Interviewer: A lone methionine sits among the leucines and valines of this site on the phage XkdN-like protein from Clostridia. The target sequence is MAKIIDITDKLNFEQKPQIKIKDTVLTVNDEAVALLEILPKLNGNVTPETISDMCNILFDESEMQKLKKLKLNFEDFTTLVQSAVELVAGGEEPGETATLATT

The starting design, a helical minibinder of 76 residues, is SLNLFALYKESKRAFRIFVRFKFKADLGLDEEEAERLAEEAIEVIKEEAGDSPAARGVIEYLEEYIRKKREERRRN

In silico complex, binder last:
Amino acid sequence: MAKIIDITDKLNFEQKPQIKIKDTVLTVNDEAVALLEILPKLNGNVTPETISDMCNILFDESEMQKLKKLKLNFEDFTTLVQSAVELVAGGEEPGETATLATT
Amino acid sequence: SLNLFALYKESKRAFRIFVRFKFKADLGLDEEEAERLAEEAIEVIKEEAGDSPAARGVIEYLEEYIRKKREERRRN
């Protein structure tokens, strides 16, 4: 028989990060496989092709449908993908919307 | 090749600036901003990542970018 260990208590299962564009909310795929596939693309040349590849990694089909309805131009699409990569790889806390405020 | 995973672990802030730099630099959309981002990334790496092999590798990459762009401007 195979050994079974339960590691549930060692895992966090945090909520996936999100990007808001006007009234549209896109859920970003932050699975470990996504990060592992994106890092080599950043290490190479970032091109329109690699940006498209990263987009398909970061957003599943339902999110891609929402994104397509936004009809972003190339510069804005690039900004979206850049922001999604920063969010997944940068580890920003979801749910915090506060900007830095001086008081 | 750069050890971007190590950079990410050593300083998420430096990693985010590096991502922003790569998009600007590689696409050629705003070379002046890319150079500014490269300088900012170097500063943050030195502050937060220390003197690791990954940090040195990324700094060398960024310094080479800056050197190459300054040389191009001198020729024009």

How do they meet?

Designer: All structures and binding changes here are computed, and none is checked by experiment. The binder's second helix lays F15, V19 and F23 against a largely nonpolar target surface, with F23 reaching that methionine, M54. Binder R16 and R20 face target glutamates, while the first helix covers target L39 and L42.

Interviewer: The first round is L29R. What happens?

Designer: It is predicted to boost binding and becomes the running best. The loop leucine has no lasting target contact, whereas arginine reaches target T78, plausibly thanks to its length. Binder F15 also picks up target L42, and binder R16 gains a salt bridge to target E96 while losing its packing against G90.

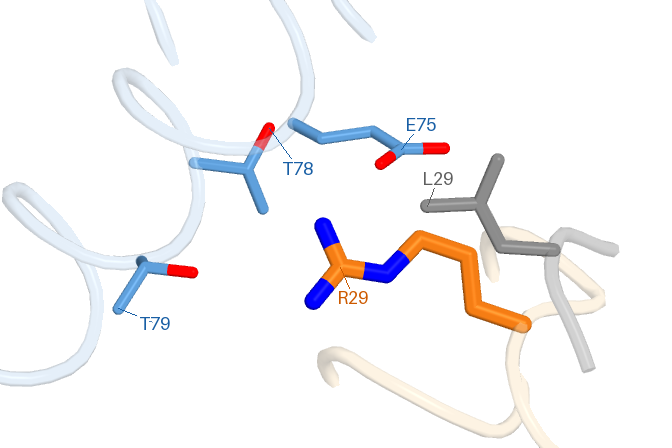
L29R beside target E75, T78 and T79, with the old side chain gray, the new one orange and target residues blue. Only one of the repeated predictions is pictured each time, with dashes for its possible hydrogen bonds; the text follows the consensus of the predictions, so the two can differ.

Interviewer: What about G57E?

Designer: Predicted binding is essentially unchanged, so glycine stays. Neither residue engages the target from this spot in the fourth helix.

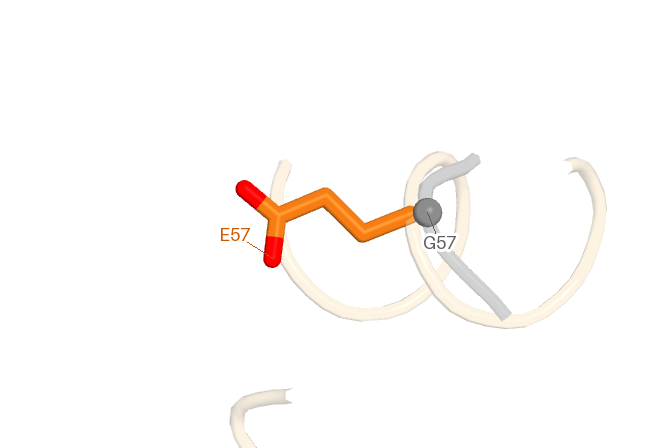
G57E, with no target residue near enough to draw.

Interviewer: And F5L/I17L/E47K/K68E together?

Designer: The modelled interaction gets stronger, and all four mutations carry forward. In the first helix, leucine rests against target L36 and L39 just as phenylalanine does, while the other three positions make no regular contact. Binder R20 and L27 actually lose packing against target E86 and T47, respectively. The contacts don't explain the gain, and no single mutation can take credit.

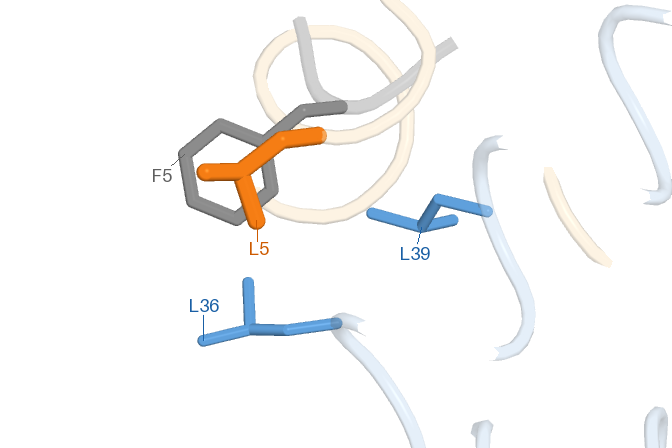
F5L beside target L36 and L39.

Interviewer: What does K46R do?

Designer: It makes no appreciable difference to predicted binding, and the running best stands. One positive side chain replaces another in the third helix, both away from the interface.

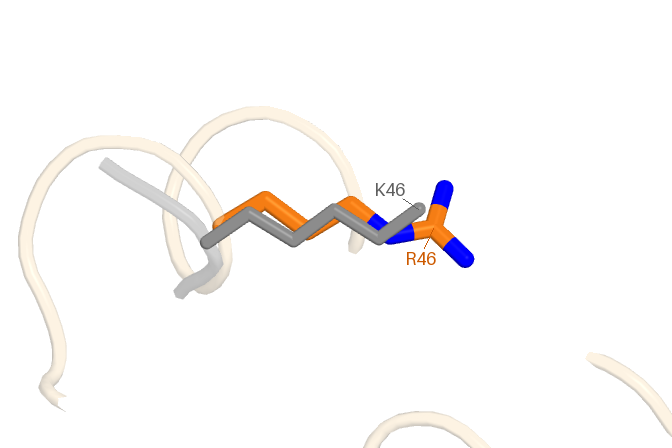
K46R, with no target residue within drawing range.

Interviewer: How does E33L fare?

Designer: It brings a predicted gain and joins the running best. The third-helix glutamate has no stable target partner, while leucine grazes target L100 and T103, and binder L27 recovers target T47. A nonpolar side chain probably suits the neighbouring target leucine better than a charge does, though the contact is faint.

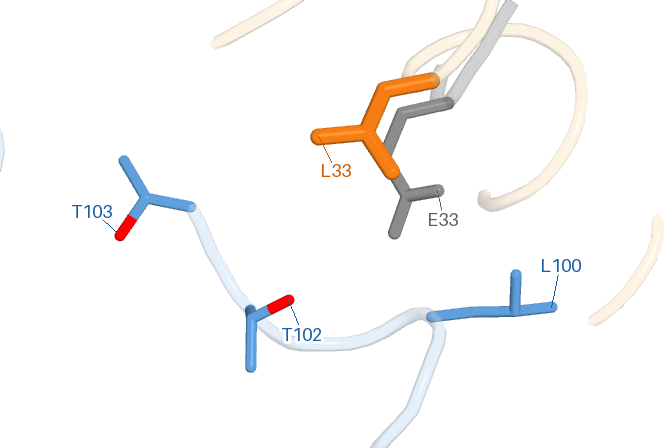
E33L near target L100, T102 and T103.

Interviewer: What comes of S1I?

Designer: It is predicted to diminish binding, so serine stays. At the binder's tip, either residue only brushes target N43. Elsewhere, binder L27 loses target T47 and binder E40 loses target L100, but nothing at the mutated position explains why.

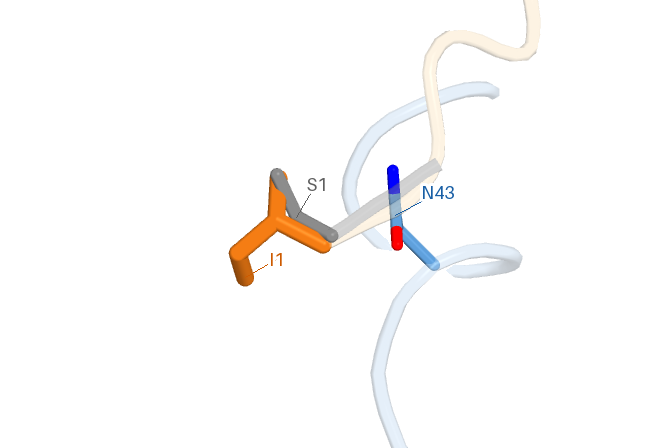
S1I near target N43.

Interviewer: And L4F, in the first helix?

Designer: A large predicted loss, and leucine is retained. Both side chains lie against target L42 and N43, but with phenylalanine, binder L5, Y8 and R13 lose target L36, L35 and E96, respectively. Y8 does gain a hydrogen bond to the backbone of target A89. The bulkier ring may shift how the helix sits.

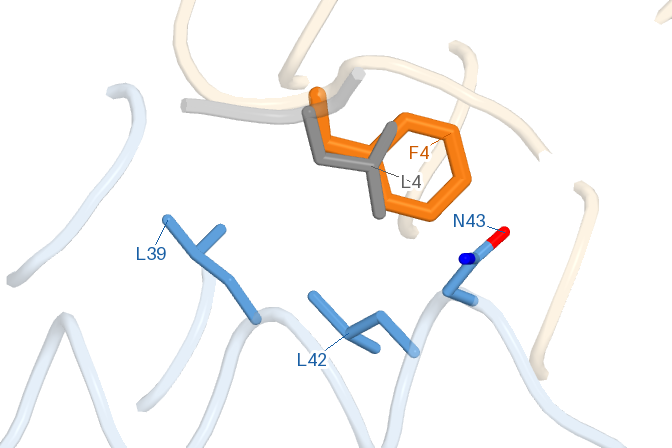
L4F beside target L39, L42 and N43.

Interviewer: What happens with K12P/R29G/L33E/L37E?

Designer: The modelled interaction gets much weaker, and the set is dropped. Proline skims target A89, as lysine does, and also G90, but it may distort the second helix. Glycine gives up light contact with target E75 and T78, and both new glutamates lose the leucines' contact with target L100, a poor partner for charges. Binder R16 also releases target A89. The individual effects can't be separated.

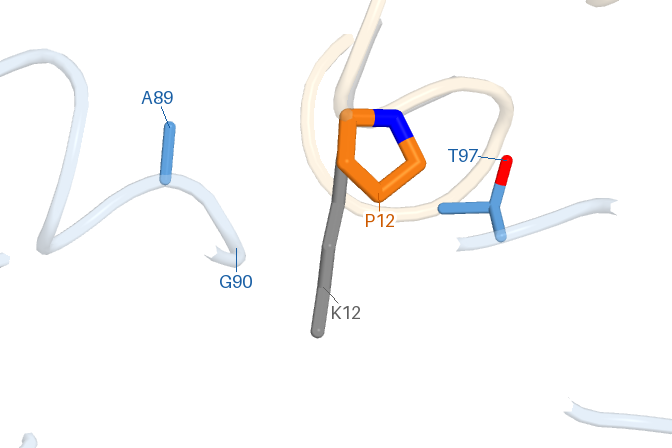
K12P near target A89, G90 and T97.

Interviewer: How about K12S/F15Y/R16H/F23Y?

Designer: These are predicted to diminish binding sharply, and none is kept. In the running best, this stretch of the second helix supplies both phenylalanines on the nonpolar surface and the salt bridge to target E96. The mutant has no reliable placement on the target, so its contacts are unknown. Burying hydroxyls and shortening the arginine could each be costly.

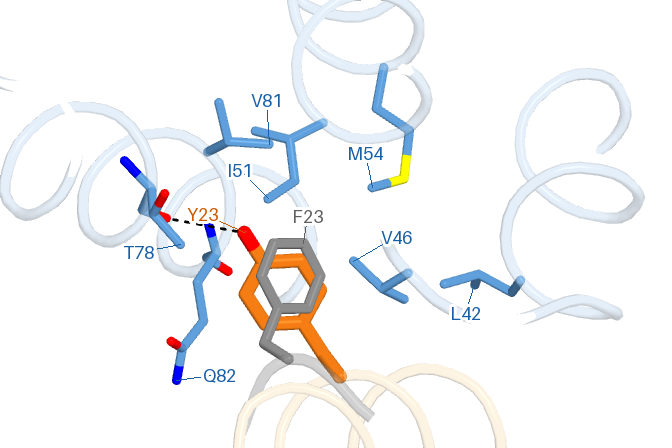
F23Y with target L42, V46, I51, M54, T78, V81 and Q82.

Interviewer: What does F23H do alone?

Designer: The predicted loss is large, so phenylalanine stays. Its ring nestles among target V46, I51, M54, T78, V81 and Q82, whereas histidine keeps only Q82. The salt bridge from binder R16 to target E96 goes too. A smaller, polar ring seems ill suited to this greasy pocket.

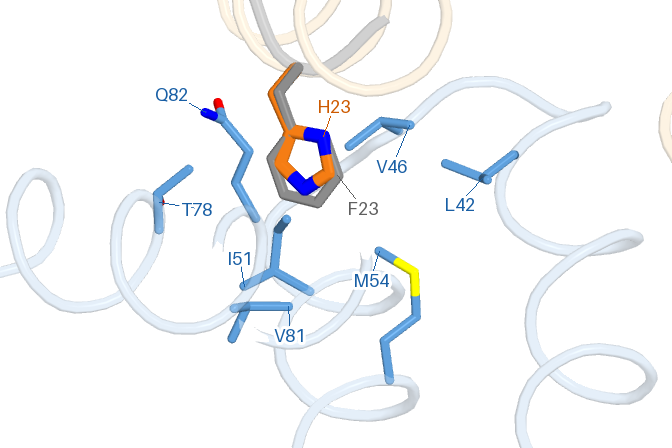
F23H among target L42, V46, I51, M54, T78, V81 and Q82.

Interviewer: And R20H, a helical turn away?

Designer: Modelled binding gets weaker, and arginine remains. It forms a salt bridge with target E86 and touches A101, while histidine instead leans on target Q82 and hydrogen bonds to it. Binder R16 also loses target A89. Short and mostly neutral, histidine apparently can't replace the charge pair.

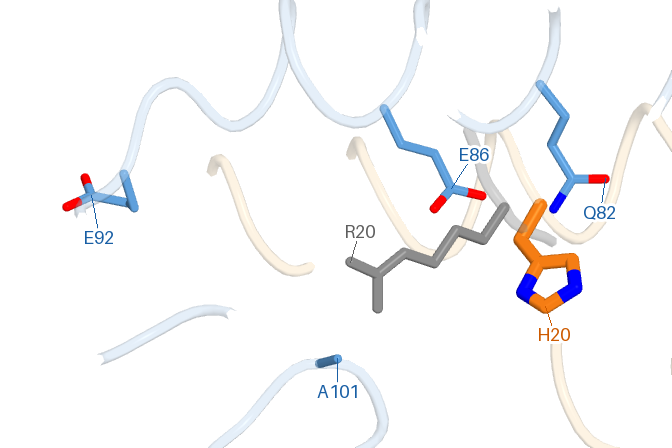
R20H near target Q82, E86, E92 and A101.

Interviewer: Where does L5Y lead?

Designer: To a predicted loss, leaving the running best as it is. Leucine touches target L36 and L39, but tyrosine holds only L39. Its larger, polar-tipped ring may fit these leucines less well. Binder R29 gains packing against target E75, evidently too little to compensate.

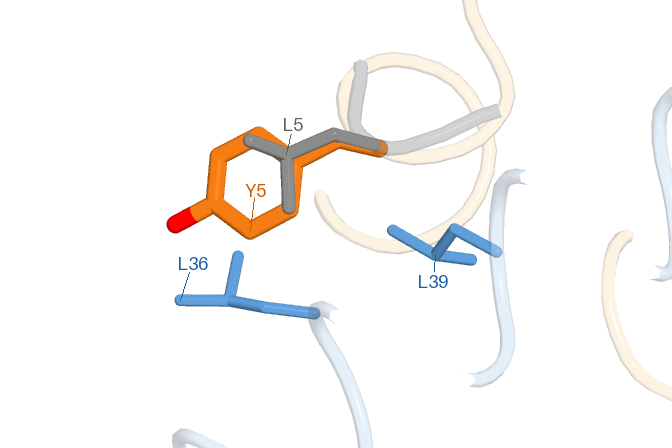
L5Y beside target L36 and L39.

Interviewer: What about L4A?

Designer: It is predicted to diminish binding greatly and is discarded. Alanine makes a backbone hydrogen bond to target N43 but gives up leucine's packing there and on L42. Binder L2 loses its own bond to N43, and binder L5 slips off target L36. Despite new contacts from binder R16 and R29, a methyl group seems too small to seat the first helix.

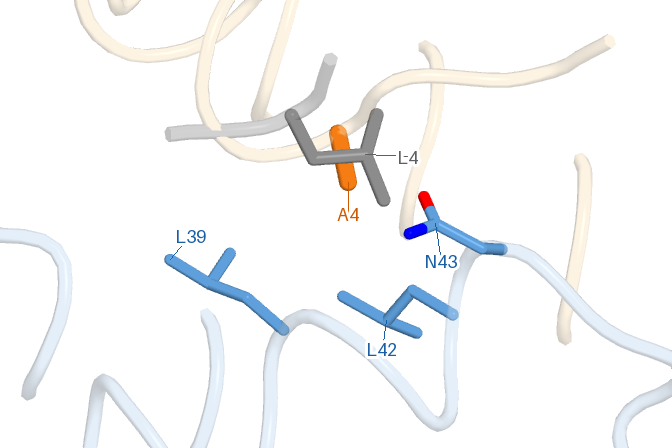
L4A beside target L39, L42 and N43.

Interviewer: How does R16A turn out?

Designer: The modelled interaction gets far weaker, so arginine stays. It lies along target E86, A89 and G91, hydrogen bonds to the backbones of A89 and G91, and pairs with E96. Alanine, lacking both reach and charge, merely grazes E86, which likely accounts for the loss.

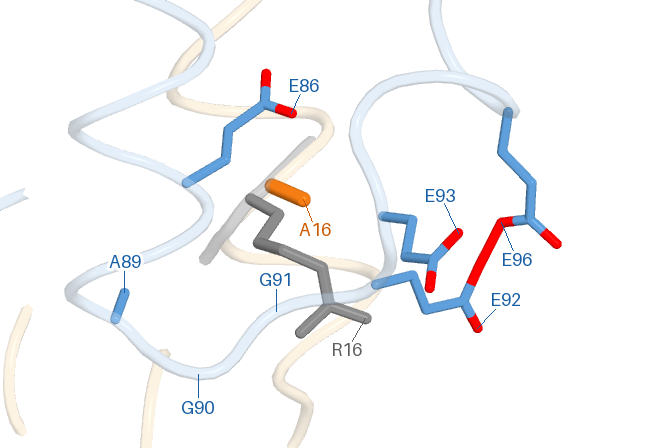
R16A with target E86, A89, G90, G91, E92, E93 and E96.

Interviewer: And the combination L5F/Y8M/R20A/L27F?

Designer: A steep predicted loss, so nothing carries forward. Binder F27 adds target P48 and F74 to leucine's T47 and I51, and binder M8 keeps tyrosine's partners, target L35 and A89. But binder F5 misses target L36, and binder A20 trades the salt bridge to target E86 for contact with T97. Binder R16 loses target A89 as well. The losses may outweigh the added packing, though no mutation is isolated.

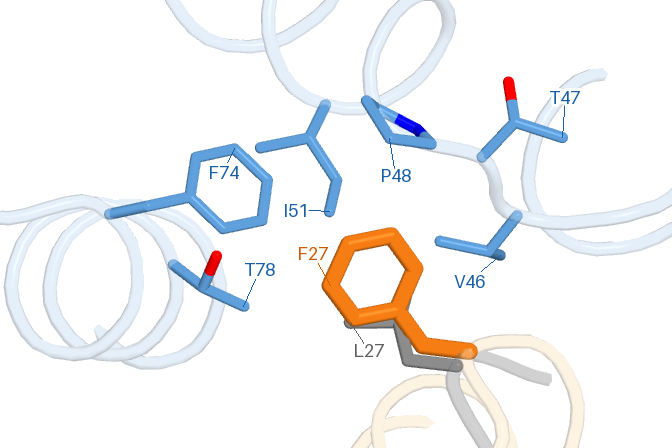
L27F among target V46, T47, P48, I51, F74 and T78.

Interviewer: What does L27K do?

Designer: It weakens the modelled interaction and isn't adopted. Leucine, at the end of the second helix, covers target T47 and I51, while lysine just brushes T78. A charge probably sits badly at the rim of the nonpolar pocket.

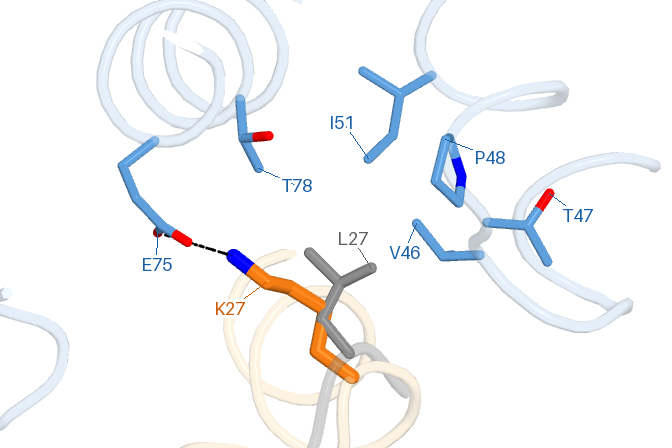
L27K near target V46, T47, P48, I51, E75 and T78.

Interviewer: How about L4V?

Designer: Predicted binding falls a long way, and leucine stays. Valine still touches target L42 and N43 and adds a backbone hydrogen bond to N43, but binder L2 loses its bond there. As with phenylalanine and alanine, binder L5 and R13 lose target L36 and E96. That suggests leucine's particular shape positions the binder, and being nonpolar isn't enough.

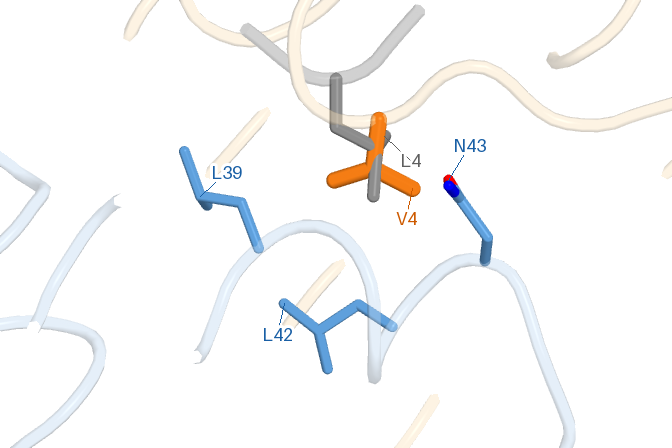
L4V beside target L39, L42 and N43.

Interviewer: And R16Q?

Designer: It gives a large predicted loss and is set aside. Glutamine contacts target E86, G91 and E92 and hydrogen bonds to the backbones of E86 and E92. Like alanine, however, it lacks arginine's salt bridge to E96 and its bonds to A89 and G91. Neutral hydrogen bonding appears to be no substitute in this acidic stretch.

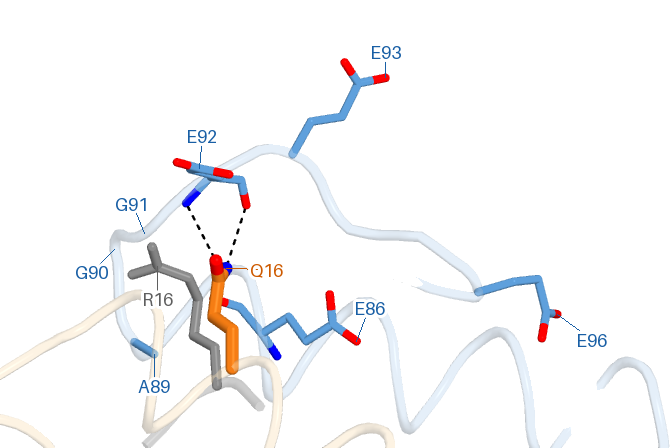
R16Q with target E86, A89, G90, G91, E92, E93 and E96.

Interviewer: Which design comes out best overall?

Designer: The one carrying F5L/I17L/L29R/E33L/E47K/K68E. It is predicted to bind far more strongly than the start, with a confidently modelled interface. Its sequence is SLNLLALYKESKRAFRLFVRFKFKADLGRDEELAERLAEEAIEVIKKEAGDSPAARGVIEYLEEYIREKREERRRN

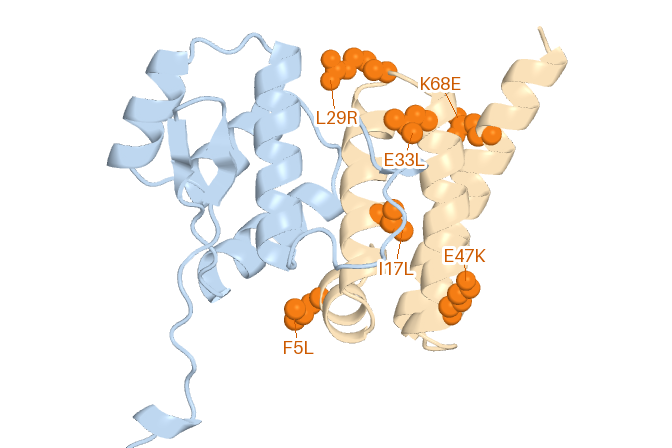
The final complex, with the target pale blue, the binder pale orange and side chains that differ from the start as orange spheres.

Interviewer: So what does this target want from a binder?

Designer: The predictions favor a nonpolar face on the second helix, with phenylalanine at 23 in the pocket around target I51, M54 and V81, and leucine at 27 on its rim. Binder F15 and V19 extend that face, and K22 and D26 hydrogen bond to the target backbone, though none of these four is varied alone. Arginine is favored at 20 and especially 16, pairing with target E86 and E96, respectively.

On the binder's first helix, they favor leucine at 4, strongly, and leucine over tyrosine at 5. At the edges, arginine at 29 and leucine at 33 are predicted to help. The changes to avoid are polar side chains in the pocket or on its rim, removing the arginine at 16 or 20, and making position 4 either larger or smaller.